# Mutating an antibody Fv against a DUF4440 domain-containing protein

The target is a DUF4440 domain-containing protein from Actinomycetes: MSDSDLQEIRDVVARIEHAQHGELVEEFVSLFRADAVWTTGHGKRLYGRDAIAEFTAGVLPGSTAEGTATYEVDRVLFLRPDVAAVTVRQQYRSRSGAETAAGAPMYVMTKEDGRWLLAANQNTIVVGSA

The starting Fv, numbered sequentially along each chain: VH: EVQLVQSGAEVKKPGESLRISCKGSGYNFLNSFITWVRQMPGKGLEWMGRIDTFDSETNYSPSFQGHVTISADKSISTAYLQWSSLKASDTAMYYCARIYLSTPGGLDYWGQGTLVTVSS VL: DIQMTQSPSSLSASVGDRVTITCRASQSIIRALNWYQQKPGKAPKLLIYAASNLQSGVPSRFSGSGSGTDFTLTISSLQPEDFATYYCQQYLNRPPLTFGQGTKVEIK

The two are predicted to dock like this:
Amino acid sequence: MSDSDLQEIRDVVARIEHAQHGELVEEFVSLFRADAVWTTGHGKRLYGRDAIAEFTAGVLPGSTAEGTATYEVDRVLFLRPDVAAVTVRQQYRSRSGAETAAGAPMYVMTKEDGRWLLAANQNTIVVGSA
Amino acid sequence: EVQLVQSGAEVKKPGESLRISCKGSGYNFLNSFITWVRQMPGKGLEWMGRIDTFDSETNYSPSFQGHVTISADKSISTAYLQWSSLKASDTAMYYCARIYLSTPGGLDYWGQGTLVTVSS
Amino acid sequence: DIQMTQSPSSLSASVGDRVTITCRASQSIIRALNWYQQKPGKAPKLLIYAASNLQSGVPSRFSGSGSGTDFTLTISSLQPEDFATYYCQQYLNRPPLTFGQGTKVEIK
């Protein structure tokens, strides 16, 4: 694993945040493999990029009206040179900047034809202090 | 300006059917669950059930399973609570409330309530 | 189903008093607990989510604490507008997402 791979993985997480903040449905969906799995913070399972796209198109528009989350890479664990488990810290804030909640997602990414893509996303709502 | 506006008070007889409504505005309705809560006169809050407004997946409290139906019409951002055959014990205040899926936590906005009176 | 038991069922206190209400779950709910305030004739209002997080617009005299099975709502200095009934609710992972029986707070 190279410093280039680490930077590319961080760039994918940055694009997740950018797409969420801009409510950019196609940009968000493009980060996923065709066979990706997403489990939402409320436990809904989305199997495949088509299901992820349909869900995202339904819920992402208007989602930033009450606040947004920042996404910070916590740790990258390379399972193989082309497979990474990525822990992320989410901090939710209201439109006024007040901290409202936290998330702790795990993203599994694979390098496909020179590009890192999301293979599995597990969102986790932080319910209590760690 | 998130709002949940419920249909007006109802006076009914046992055995009659009834559907009450809850219209959400000021947010993306599909990015929420709508929960129905009963409060009998002088009593506490009872969780009845909820609906995922994206795909209409519903969950009921065992106490209400088979007695009520929760549904939604996403084209008009409206959830419904329905009885096919009312009982006198259904006399209560009924609230709808949302869980917004982009923020964590509880039922952050509530409708004003719909009073249902069932008497013979 | 997870049962939620509140204590006391009612209390009387004076303006300026510290008021403490407890809520006990029949099994661990980690920190998946909300607190609501309901004034007579009004819909409930969310005060606290995830045991200790203050909802936007709620005065800082309200606070929540606890984890596991035992939870507390505290009003540090009771105000006249705090006359209400308070409910806890668990939301751990599966319906029903049960409420406590309520605690009525009366101003002397």

All structures and binding effects here are computational predictions, with no experimental measurements behind them.

## 1. Heavy F54->I

Heavy F54->I, in CDR-H2, is computed to be strongly unfavorable. The phenylalanine rests against target E54 and F55 in a helix, while the isoleucine candidate cannot be placed reliably on the target. Isoleucine is also hydrophobic, so the broad, flat ring is probably what matters. The starting design remains the running best.

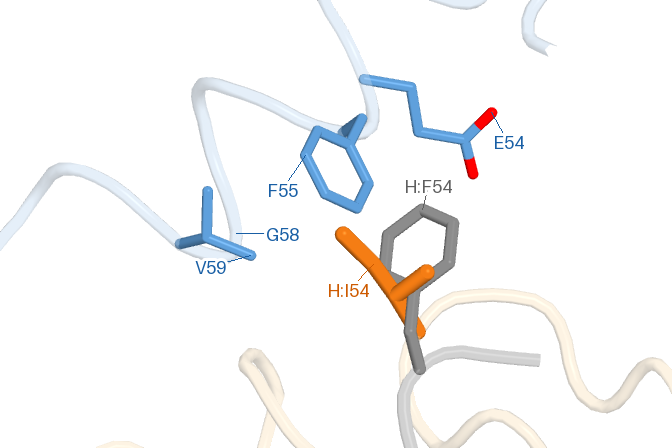
Heavy F54->I near target E54, F55, G58 and V59, with the old side chain gray, the new one orange and target residues blue. Each close-up shows one of several predicted models, with close polar atoms joined by dashes; the discussion ignores those that don't recur across predictions.

## 2. Light R31->Y

The computed effect of light R31->Y, in CDR-L1, is unfavorable. Arginine lies along V127 and G128 in a target loop; with tyrosine, the binding geometry is uncertain. A flexible chain may follow this loop more easily than a rigid ring. Arginine stays.

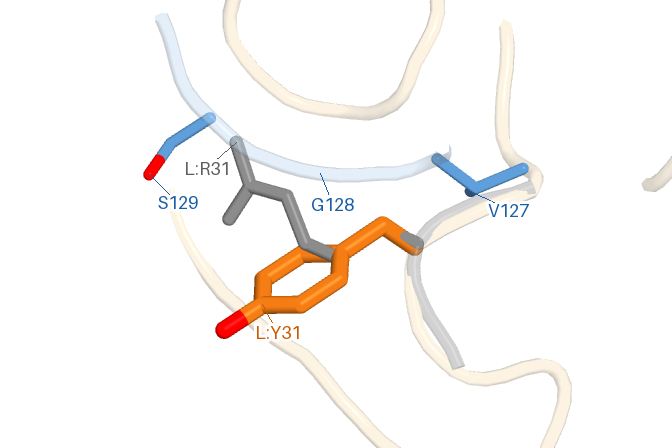
Light R31->Y beside target V127, G128 and S129.

## 3. Heavy Y100->L

Heavy Y100->L, in CDR-H3, is computed to be strongly favorable. Tyrosine presses against target E66, whereas leucine only grazes it and target H42. The gains come from its neighbors: heavy L101 and T103 form backbone hydrogen bonds to target H42, and heavy S102 meets target Y92. Removing the bulky ring plausibly lets the loop settle closer. This candidate becomes the running best.

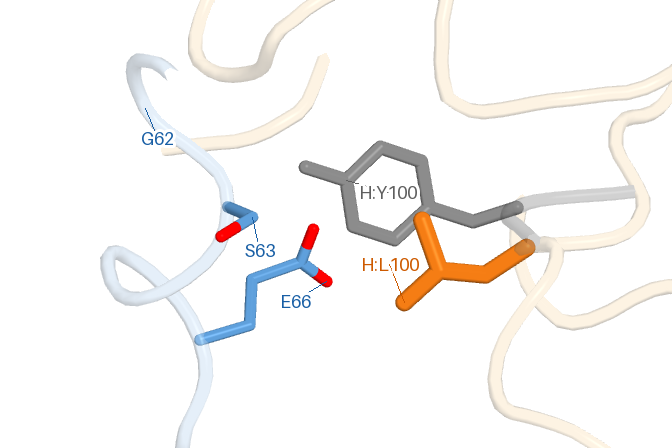
Heavy Y100->L with target G62, S63 and E66.

## 4. Heavy N28->D

For heavy N28->D, in CDR-H1, the prediction is strongly unfavorable. In the running best, asparagine hydrogen-bonds to the target backbone at G58, V59 and P61. The aspartate candidate yields no dependable pose. Although similar in shape, aspartate lacks the amide donor and would likely face backbone carbonyls with a negative charge. The mutation is dropped.

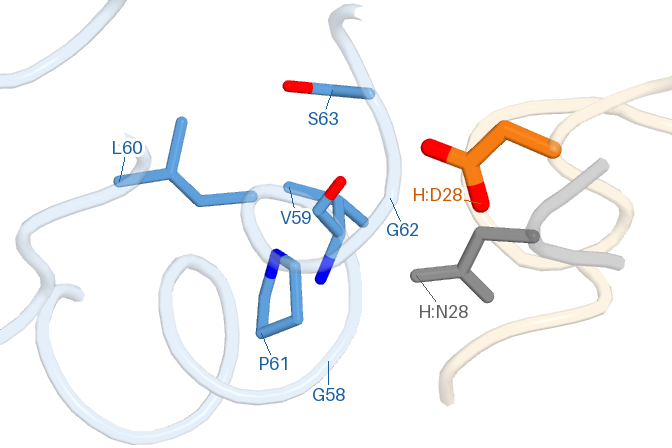
Heavy N28->D alongside the target stretch from G58 to S63.

## 5. Heavy Y27->L

Heavy Y27->L, also in CDR-H1, comes out strongly unfavorable in the computation. Tyrosine only brushes target E66, yet replacing it leaves the complex poorly defined. That faint contact does not explain the loss; the ring may instead support the shape of its own loop. Tyrosine is kept.

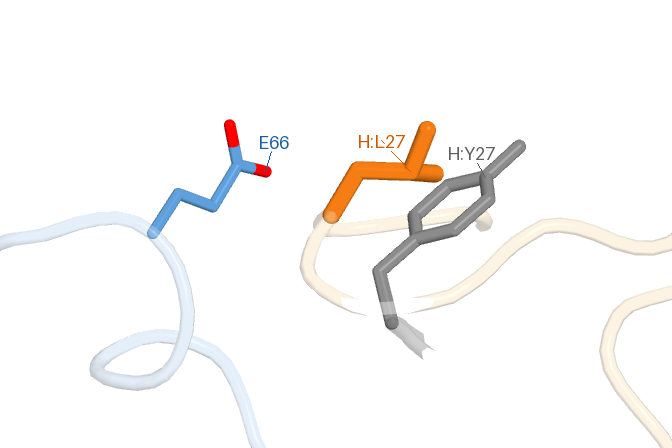
Heavy Y27->L near target E66.

## 6. Heavy D52->P

A strongly unfavorable effect is computed for heavy D52->P, in CDR-H2. Aspartate forms a salt bridge with K44 on a target strand, and the proline candidate has no trustworthy placement. Proline both removes the charge and constrains the backbone, and either could be responsible. The running best is unchanged.

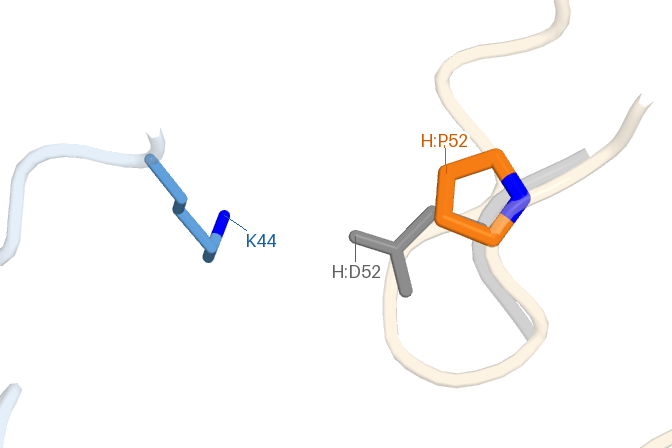
Heavy D52->P opposite target K44.

## 7. Heavy N31->R

Heavy N31->R, in CDR-H1, is computed to be favorable. Asparagine scarcely reaches target V59 and S63. Arginine lies against both, hydrogen-bonds to the V59 backbone, and extends to target E66 for close contact and a salt bridge.

The surroundings of target E66 also rearrange. Heavy L100 now rests on it and heavy S102 hydrogen-bonds to it, while heavy R98 gives up its salt bridge and the like-charged heavy D108 is no longer close. A long, positive side chain appears to suit this helical surface and its acidic residue. The mutation joins heavy L100 in the running best.

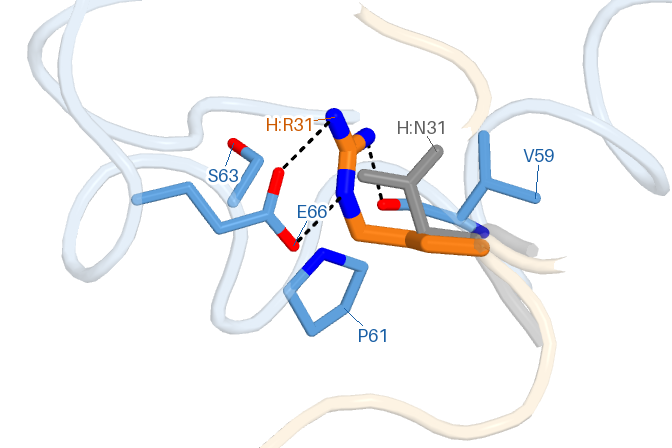
Heavy N31->R with target V59, P61, S63 and E66.

## 8. Light A32->V

Light A32->V, in CDR-L1, is computed to be roughly neutral. Valine turns a glancing touch on target V127 into proper packing, but the hydrogen bond from heavy S102 to target E66 disappears. The gain and loss may cancel. Alanine is retained.

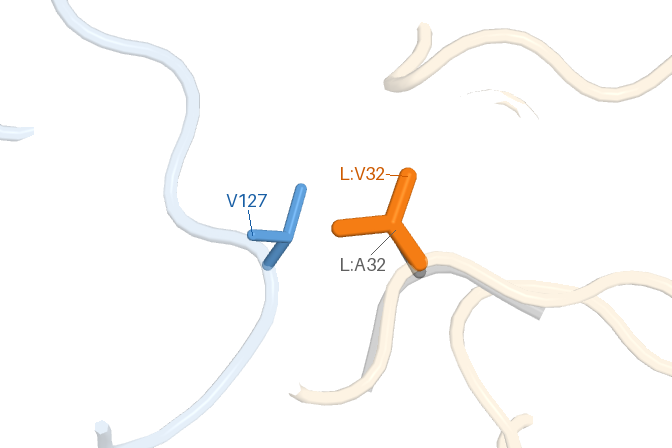
Light A32->V next to target V127.

## 9. Heavy R31->E

With heavy R31->E, the computed effect is strongly unfavorable. Of arginine's contacts, glutamate keeps only the packing against target S63, and heavy L100 and S102 also lose their hold on target E66. Heavy V2 and R98 engage that residue instead, and heavy N28 gains a bond to the target V59 backbone, but these do not compensate. A shorter, negative side chain seems poorly matched to a site beside a target glutamate. Arginine remains.

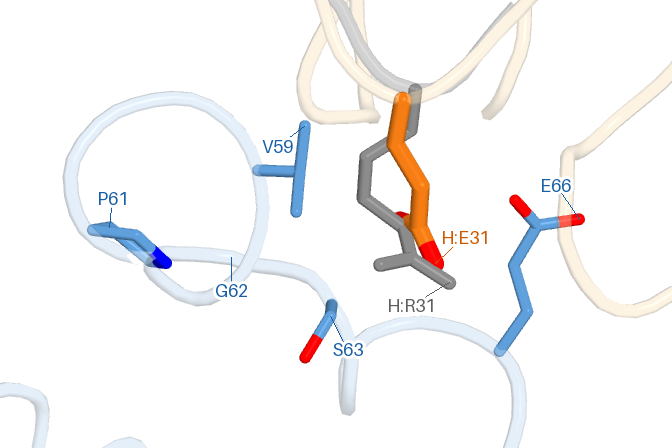
Heavy R31->E among target V59, P61, G62, S63 and E66.

## 10. Heavy T103->G

Heavy T103->G, in CDR-H3, is predicted to be unfavorable. The backbone hydrogen bond to target H42 is lost, and glycine makes only a faint contact with target A101. Heavy R31 and L100 disengage from target E66, while the heavy R98 salt bridge and the nearby negative charge of heavy D108 return. Glycine could make the same backbone bond in principle, so its extra flexibility is a likely cause. Threonine stays.

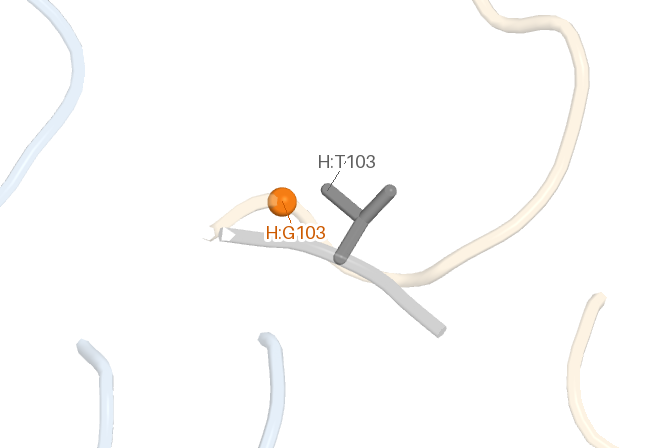
Heavy T103->G, with no target residue close enough to be drawn.

## 11. Heavy R31->Y

The computation rates heavy R31->Y strongly unfavorable. Where arginine links target V59, S63 and E66, tyrosine leaves the Fv without a well-determined position. Its ring is large but cannot form a salt bridge. Together with the asparagine and glutamate results, this suggests a need for flexible reach and positive charge. The mutation is discarded.

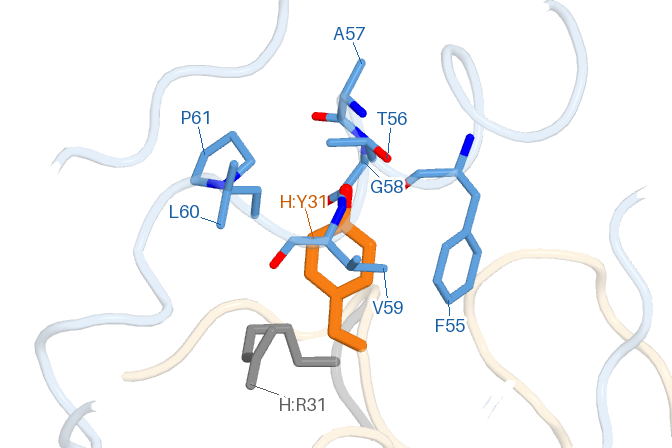
Heavy R31->Y laid onto the earlier design's pose, with the target stretch from F55 to P61.

## 12. Heavy L30->M

Heavy L30->M, in CDR-H1, makes essentially no computed difference. Both side chains sit against target G58, and a glycine in a helix offers a shallow surface that either hydrophobic residue can apparently cover. The running best keeps leucine.

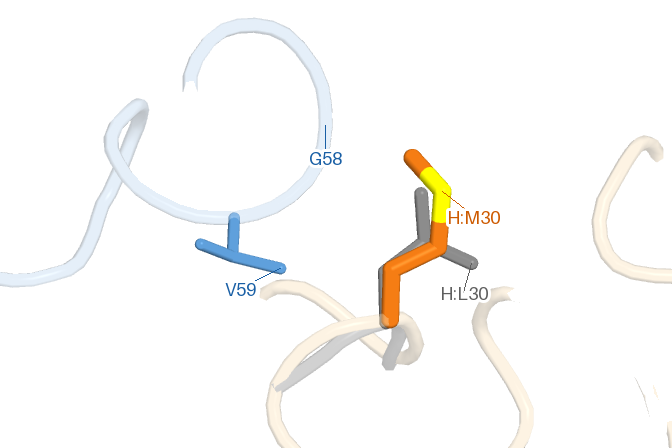
Heavy L30->M beside target G58 and V59.

## 13. Heavy F54->R

Heavy F54->R is computed to be strongly unfavorable. The ring that lies on target E54 and F55 is gone, and no credible pose emerges. Arginine might in principle pair with target E54, but it fares poorly, as isoleucine does. Both results point toward aromatic packing, and phenylalanine is kept.

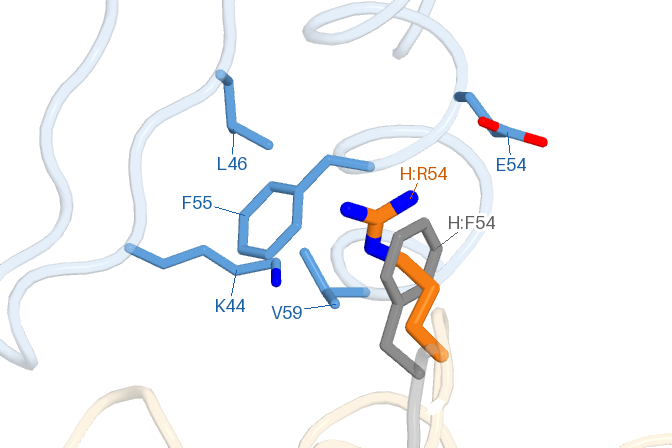
Heavy F54->R with target K44, L46, E54, F55 and V59.

## 14. Heavy N28->S

The computed outcome for heavy N28->S is strongly unfavorable. Serine still hydrogen-bonds to the target backbone, but at V59 and P61 instead of G58 and P61. Heavy R31 loses its own bond to target V59 and its grip on target E66, which now lies by heavy V2, R98 and D108. The shorter donor may shift the loop out of register. Given the aspartate result, both asparagine's length and its donor group appear to count, and it stays.

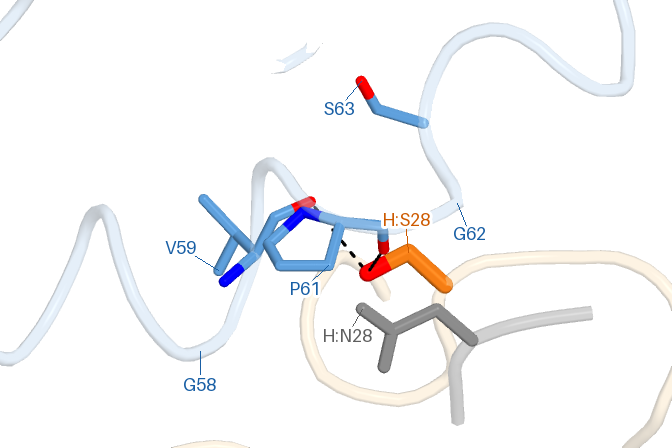
Heavy N28->S near target G58, V59, P61, G62 and S63.

## 15. Heavy L101->I

Heavy L101->I, in CDR-H3, is computed to be favorable. Isoleucine preserves the backbone hydrogen bond to target H42 and adds packing against target V59. Branching closer to the backbone probably directs its hydrophobic surface toward the valine without disturbing the loop. This candidate becomes the running best.

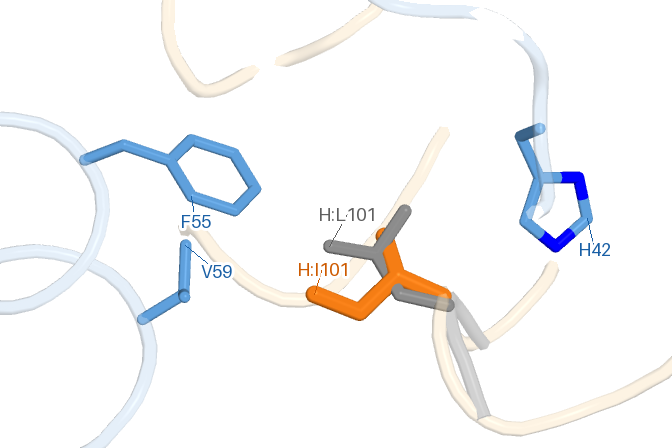
Heavy L101->I with target H42, F55 and V59.

## The resulting design

The best design overall carries heavy N31->R + Y100->L + L101->I. Its predicted binding is far more favorable than the start's, and its interface is modelled with confidence.

Final sequence: VH: EVQLVQSGAEVKKPGESLRISCKGSGYNFLRSFITWVRQMPGKGLEWMGRIDTFDSETNYSPSFQGHVTISADKSISTAYLQWSSLKASDTAMYYCARILISTPGGLDYWGQGTLVTVSS VL: DIQMTQSPSSLSASVGDRVTITCRASQSIIRALNWYQQKPGKAPKLLIYAASNLQSGVPSRFSGSGSGTDFTLTISSLQPEDFATYYCQQYLNRPPLTFGQGTKVEIK

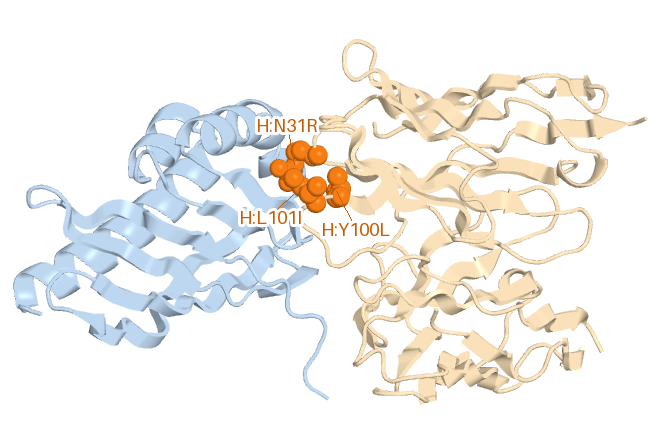
The final complex, with the target pale blue, the binder pale orange and side chains that differ from the start as orange spheres.

## What the target wants from a binder

Along the target's helical surface, the predictions favor a neutral amide at heavy 28 for the backbone at G58 and P61, and arginine at heavy 31 to span V59, S63 and E66. They also favor an aromatic ring at heavy 54 against target E54 and F55. Heavy 30 accepts leucine or methionine.

Around target H42, they favor a CDR-H3 able to make backbone hydrogen bonds, with leucine rather than tyrosine at heavy 100, isoleucine at heavy 101 and threonine at heavy 103. Heavy S102 adds a hydrogen bond to target E66. Target K44 is met by acidic heavy D52, D55 and E57, although only D52 is tested. Untested contacts also include heavy F33 on target H42, heavy P104 on target I125 and light Y49 on the target T100 backbone.

The predictions argue against shortening or charging heavy 28, replacing the arginine at heavy or light 31, removing the rings at heavy 27 and 54, and putting proline at heavy 52 or glycine at heavy 103. An added contact, as with valine at light 32, need not improve predicted binding when another is lost elsewhere.